Designing a minibinder against superoxide dismutase

An exposed strand offers a binder backbone hydrogen bonds, but almost any sequence can supply those. Specificity has to come from side chains, which at this site on superoxide dismutase face a mixture of greasy, aromatic and charged groups. All structures and binding effects described here were predicted by a model, and none is an experimental finding.

Target sequence: MCLIQVLSITIYIGGSLVNGAALNGVANSNEIIGVPGKGKLLNVKSYPPIENYQSGLYEVYQEPYYLGINQQAAVAVLVSEEDEGVKGEVVFVQKHPPVGPVFIRGNITGLTPGKHGLHIHQAGDLREGCEKLGGHFNPYLIHHGGPRSSVRHIGDLGNVDAKEDGVGEIVAIDPLMSLSGGPRGIVGRALVVSENEDDLGQAGNANSLVDGNAGKPVACGIIAYIR

Starting binder, 78 residues: GEDEYEVITRLPKEGGIITIRITHIETGESTLLLLENPAPVKSLEFDLADDDDELEQELLEEEEDDDYRIERRRLRIR

Predicted starting complex, target first:
């Protein structure tokens, strides 16, 4: 007989997992993870119960992060395969990794005027160009959406809007991605700008929930640490 | 001092990532939990794993926008 798994997670509060330093943890929902010490184990359950919860993954952080945690920054230098094609430079900054907002700023040039999908893809392996990078970075296996939607890929950054001169400016704040490791980590993956507008998951067809009908990539670059 | 905590939860209305911040009120120390949740959740329930302890809880505040429900709660553990 197979028991149905429901969302029930036990977390350690009021103490440190390792000698006063914060560590990121990932545990199965059927395991109790505790460290000897002063803390308490708190059960967290959902209402209504979530049956057949199969991810089993969650992240736990101790705060404040300021004890030994420094700002991280990353950059993606976007190039196209064509000479004099689409180019860009996009910088990501996270003041208190592994959590907290990521500030994103950059410019992409050579775009046709109008909106172009902007996404982080699973892989950063550019040996075969921009089309072999897998899908949008989607560690939680959720449908595609806009960056403000609760239903979205971690990699869903919406659109960049290119003006008549072909320049698209990016200024955004993302609450979900991370510049440190873990399931939401974007470093080493690829930033991709697409030929068409991302419909933000709202077009009412199957592809809208997969890739937003954004079309082929026109430029991409690896997201790499700076500093 | 008493072990009194503020709990702030951010619940996506259509599934997604649940954020739970549990702050010890006297010290300001926090535990942040991120949960993936493929289905909508109306609320979270908290309980102690060890039945030797007592838990009191009080929902203090609810806020809601188009995408998220945010709850603020106080926990007291003895």
């Amino acid at each position: 007989m197979c028991l149905i798994q429901v969302l029930s997670i036990t977390i350690y509060i009021g103490g440190s997992l390792v000698n006063g330093a914060a560590l990121n943890g990932v545990a199965n929902s059927n395991e109790i993870i505790g460290v000897p010490g002063k803390g308490k184990l708190l059960n967290v359950k959902s209402y209504p119960p979530i049956e057949n919860y199969q991810s089993g993954l969650y992240e736990v952080y101790q705060e404040p992060y300021y004890l030994g945690i420094n700002q991280q920054a990353a950059v993606a230098v976007l190039v196209s395969e064509e000479d004099e094609g689409v180019k860009g430079e996009v910088v990501f900054v996270q003041k208190h990794p592994p959590v907290g907002p990521v500030f994103i700023r950059g410019n992409i040039t050579g775009l046709t005027p109008g909106k172009h999908g902007l996404h982080i893809h699973q892989a950063g392996d550019l040996r075969e160009g921009c089309e072999k990078l897998g899908g949008h970075f989607n560690p939680y296996l959720i449908h595609h959406g806009g960056p403000r939607s609760s239903v979205r890929h971690i990699g869903d950054l919406g659109n960049v809007d290119a003006k008549e001169d072909g320049v698209g400016e990016i200024v955004a704040i993302d609450p979900l991605m991370s510049l440190s490791g873990g399931p939401r980590g974007i470093v080493g993956r690829a930033l991709v700008v697409s030929e068409n507008e991302d419909d933000l998951g709202q077009a009412g067809n199957a592809n809208s929930l997969v890739d937003g009908n954004a079309g082929k990539p026109v430029a991409c670059g690896i997201i790499a640490y700076i500093r | 001092g008493e072990d009194e905590y503020e709990v702030i939860t951010r619940l996506p209305k259509e599934g997604g990532i649940i954020t739970i911040r549990i702050t010890h009120i006297e010290t300001g120390e926090s535990t942040l939990l991120l949960l993936e949740n493929p289905a909508p959740v109306k609320s979270l329930e908290f309980d102690l794993a060890d039945d030797d302890d007592e838990l009191e809880q009080e929902l203090l505040e609810e806020e809601e926008d188009d995408d998220y429900r945010i709850e603020r709660r106080r926990l007291r553990i003895r």

In the starting model, the binder's third strand paired with the target from E59 to E63, and its fourth strand ran along target residues L41 to Y47. A script chose the changes, applying each round to the baseline, the best design up to that point.

Round 1 changed E to D at position 14 and S to D at position 30. Against the baseline, the pair likely lost on predicted binding. No reliable pose emerged. Binder E14, in a loop, had only grazed target S150 and V151, while third-strand S30 had shared a backbone hydrogen bond with target E63 and rested against it. An aspartate there might repel the glutamate, but the two changes were not separated.

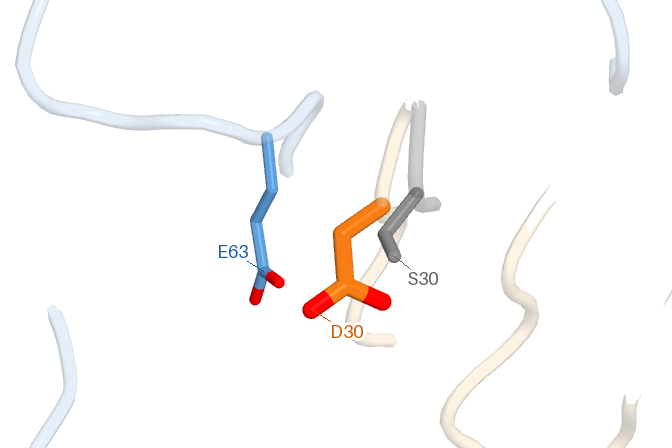
S to D at position 30 near target E63, with the variant overlaid on the earlier pose, the old side chain gray, the new one orange and target residues blue. The close-ups each come from a single predicted structure, whose polar contacts are dashed; the text counts only contacts that most of the models share.

Round 2, L to R at position 48, yielded a binder predicted to be looser. This fourth-strand leucine had lightly brushed target L41, L42 and N43, and the arginine variant could not be placed with confidence. A charge may be unwelcome near those leucines, though such faint contacts explain little.

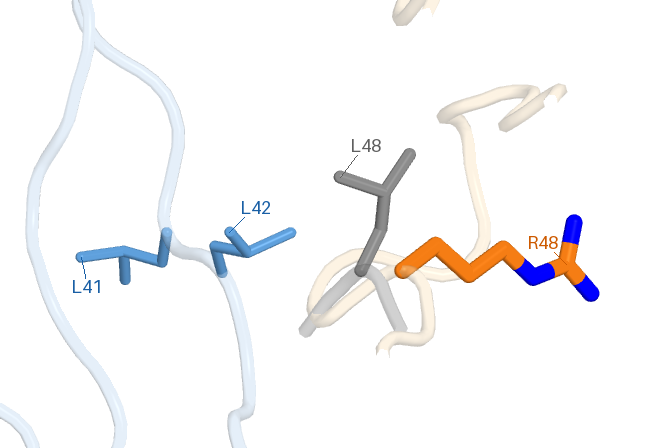
L to R at position 48, overlaid on the earlier pose, with target L41 and L42.

Round 3 modified the binder through L to I at position 11 and E to F at position 36, and its predicted affinity rose sharply. Position 11, in the first strand, made no lasting target contact with either residue. In the third strand, E36 had lain against target Y53 and Y140, whereas F36 packed against Y140, I142 and L176. A nonpolar ring plausibly suited that hydrophobic patch better than a carboxylate, although neither change was tried alone. Binder L34 also gained contact with target P98, and the backbone of binder P38 formed a hydrogen bond to target S150. Both changes entered the baseline.

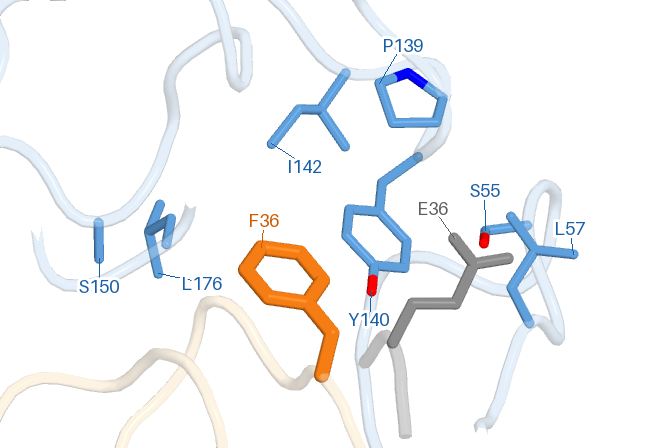
E to F at position 36, with target residues including Y140, I142 and L176.

Round 4 changed G to S at position 16 and I to R at position 77. In the model, this variant lost heavily to the baseline. Second-strand position 16 barely reached target L176 before or after. In the sixth strand, I77 had packed against target K40, and arginine kept that contact while bringing like charges together. The pose shifted, and binder T31 lost its hydrogen bond to target Q62. Repulsion, the loss of glycine, or both could have been responsible.

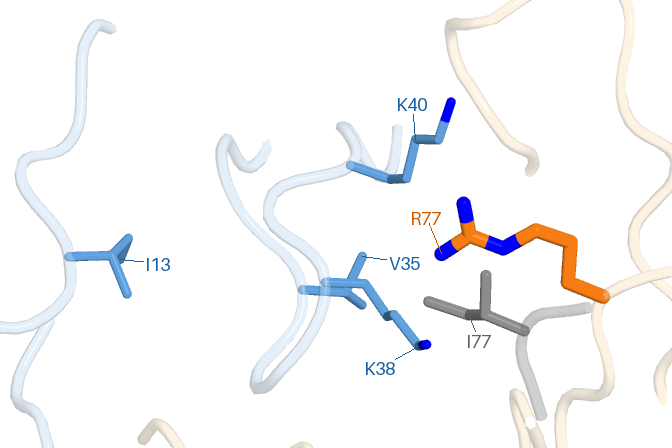
I to R at position 77, with target V35, K38 and K40 among the residues drawn.

In round 5, G to Q at position 16 produced a much looser binder in the prediction. No dependable pose was found, and the glycine's marginal contact with target L176 did not explain why. Both replacements at this position appeared in poor variants, so the binder may need glycine's small size or backbone freedom here.

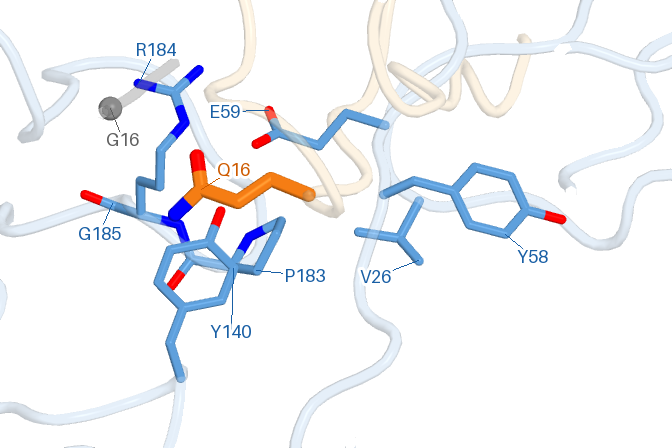
G to Q at position 16, overlaid on the earlier pose, with target residues including Y140, P183 and R184.

Round 6 introduced L to I at position 33 and L to R at position 35, and computed affinity fell. On the third strand, L33 had packed against target I11, V44 and Y58; the isoleucine kept only Y58 of these and added the target's own I33. Binder L35 had touched target I9, whereas arginine formed a salt bridge with target E31 and lay against I50, G56 and Y58. Binder Y5 and I22 also lost contact with target I13. The new salt bridge apparently did not make up for the rearranged packing.

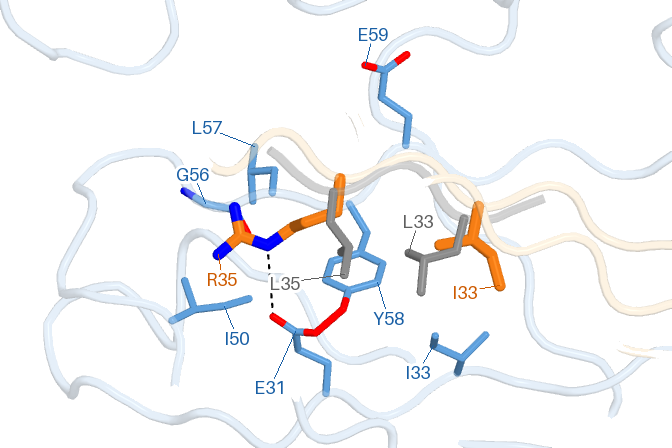
L to R at position 35 and L to I at position 33, with target residues including E31, I33, I50 and Y58.

Round 7 changed I to N at position 22 and L to E at position 33. Compared with the baseline, the variant was predicted to bind less well. Second-strand I22 had packed against target I13, but asparagine found no stable partner. Glutamate at 33 traded the leucine's contacts with target I11, V44 and Y58 for one with V60. Both changes put polar groups in place of hydrophobic packing, and either could have carried the cost.

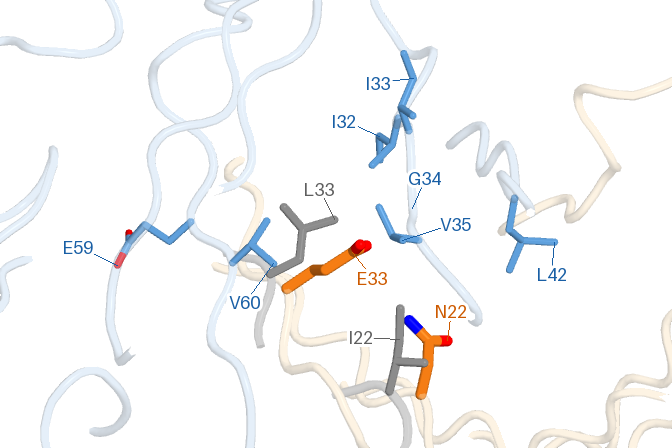
L to E at position 33 and I to N at position 22, with target residues including I33, L42 and V60.

Round 8, L to F at position 34, gave a binder expected to hold the target more loosely. The third-strand leucine had made a backbone hydrogen bond with target E59 and packed against E59, P98 and V99. Phenylalanine kept the bond but exchanged P98 for Y61 and R184. Meanwhile binder F36 lost target L176, and binder P38 lost its bond to S150. The larger ring may have unsettled the neighboring contacts.

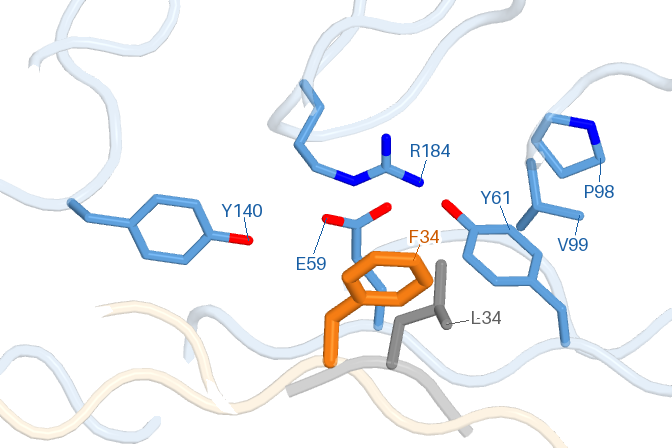
L to F at position 34, with target residues including E59, Y61, P98, V99 and R184.

In round 9, the change was L to K at position 34, and predicted affinity dropped steeply. The backbone bond to target E59 survived, but of the leucine's packing partners only V99 remained. The lysine also sat close to target R184, so lost packing was probably compounded by charge repulsion.

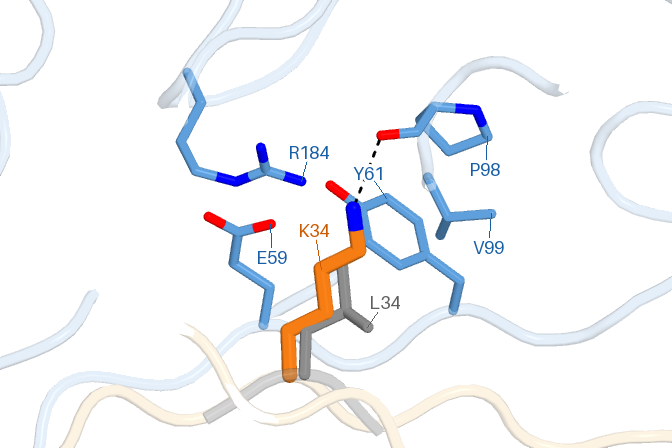
L to K at position 34, with target residues including E59, V99 and R184.

Round 10 changed L to F at position 75, which likely beat the baseline on modelled binding. Both side chains packed against target L42 from the sixth strand, and the broader ring may have covered that leucine better. Elsewhere, binder N37 gained a hydrogen bond to the backbone of target P48, while binder Y5 lost contact with target G14. F75 was carried forward.

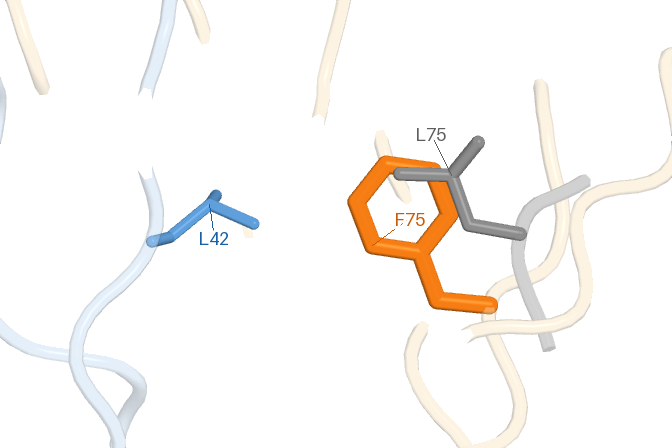
L to F at position 75, with target L42.

Round 11, with E to R at position 2 and L to N at position 34, yielded a far looser binder in the model. Loop position 2 had no persistent target contact either way. Asparagine at 34 kept the backbone bond and added another hydrogen bond to target E59, but gave up the packing against E59, P98 and V99. That loss was the more visible explanation and agreed with the lysine result, though the change at position 2 could have contributed.

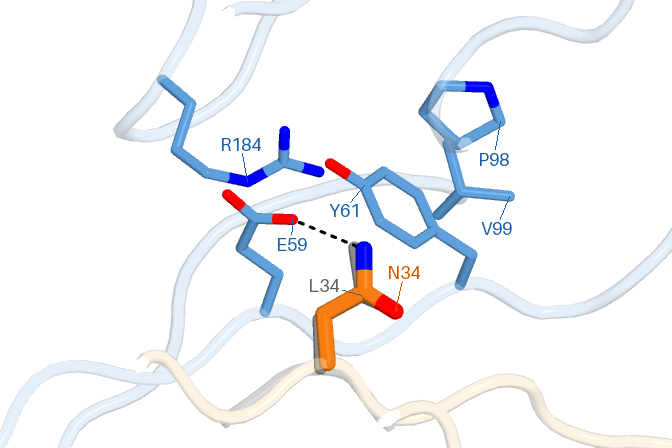
L to N at position 34, with target residues including E59, P98 and V99.

Round 12 brought R to V at position 21 and F to Y at position 75, and computed affinity fell sharply. The complex no longer had a trustworthy pose. Valine could not supply the salt bridge that second-strand R21 had made with target E63, and tyrosine added a hydroxyl to the ring that had packed against target L42. Their effects could not be told apart.

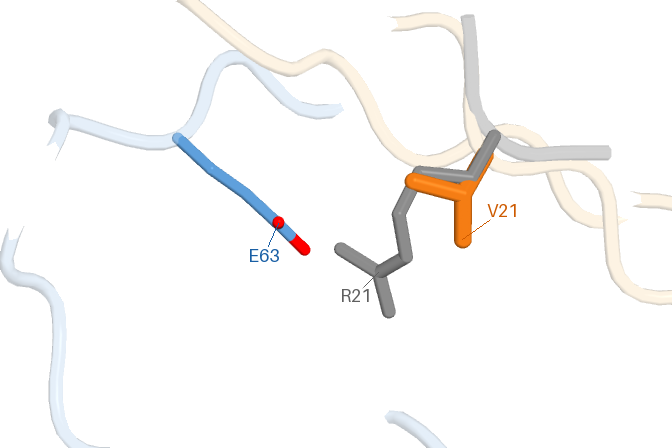
R to V at position 21, overlaid on the earlier pose, with target E63.

Round 13 changed D to V at position 3 and A to K at position 39, both in loops. Against the baseline, it was predicted to lose by a wide margin. Binder D3 had formed a salt bridge with target K38, and A39 had skimmed target P48; neither replacement held a contact. The pose moved, separating binder L34 from target V99 and binder F36 from L176. The missing salt bridge may have mattered, but it was not tested alone.

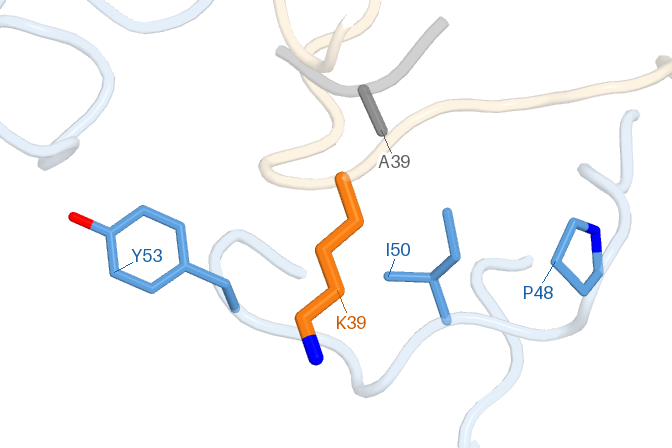
A to K at position 39, with target P48, I50 and Y53.

Round 14, R to D at position 21 with L to N at position 34, gave a binder predicted to be much looser. No confident placement was obtained. The changes put an acid where arginine had paired with target E63 and removed the leucine that packed against P98 and V99. N34 had still allowed a pose in round 11, whereas both variants lacking R21 had none, which suggested, without isolating it, an anchoring role for the arginine.

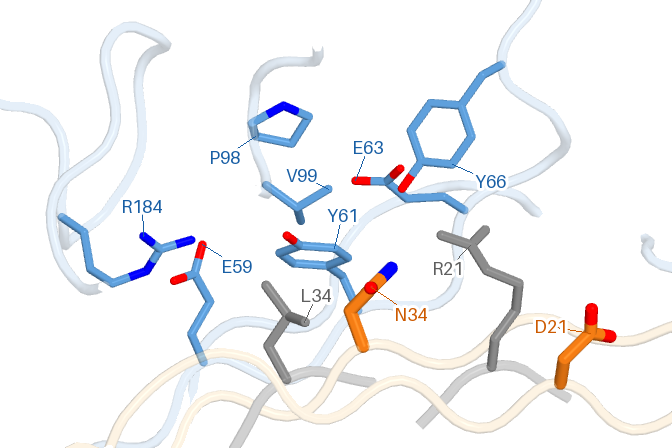
L to N at position 34 and R to D at position 21, overlaid on the earlier pose, with target residues including E63, P98 and V99.

Round 15 modified the binder through E to K at position 45, and its expected affinity fell greatly. The fourth-strand glutamate had packed against target K45 and Y47 and hydrogen-bonded to Y47. Lysine retained the backbone bond to target K45 and the packing on Y47 but lost the other contacts. Binder D47 picked up a salt bridge with target K45, while binder F36 lost L176. Reversing the charge beside a target lysine probably cost more than that bridge returned.

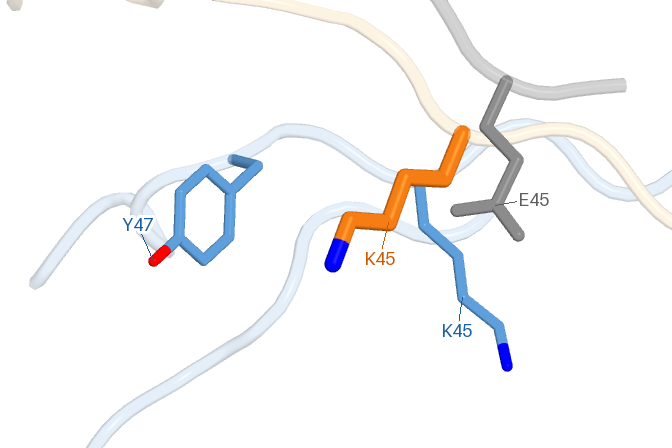
E to K at position 45, with target K45 and Y47.

The best design overall came from round 10. It carried L to I at position 11, E to F at position 36 and L to F at position 75, and was predicted to bind far better than the start, with a confidently modelled interface.

Final binder: GEDEYEVITRIPKEGGIITIRITHIETGESTLLLLFNPAPVKSLEFDLADDDDELEQELLEEEEDDDYRIERRRFRIR

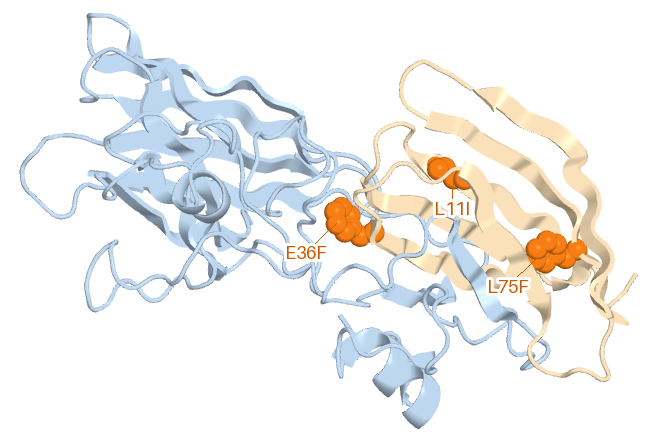
The final complex, with the target pale blue, the binder pale orange and the side chains that differ from the start shown as orange spheres.

The predictions favored a binder that paired its third and fourth strands with the target's backbone and backed that pairing with well-fitted nonpolar side chains. At binder position 34, leucine against target P98 and V99 outperformed a larger ring, a positive charge and, in a paired change, an amide. Phenylalanine was favored at 75 against target L42 and, with less direct evidence, at 36 against Y140, I142 and L176. Leucines at 33 and 35, near target Y58, were best left in place.

Among charged positions, the predictions favored glutamate at 45 beside target K45 and Y47. Paired changes also pointed to keeping R21 opposite target E63 and D3 opposite target K38. The choices to avoid were like charges near target K40, K45, E63 or R184, arginine at 48 and a side chain at 16. A new salt bridge or hydrogen bond was not enough to improve any variant that gave up established packing.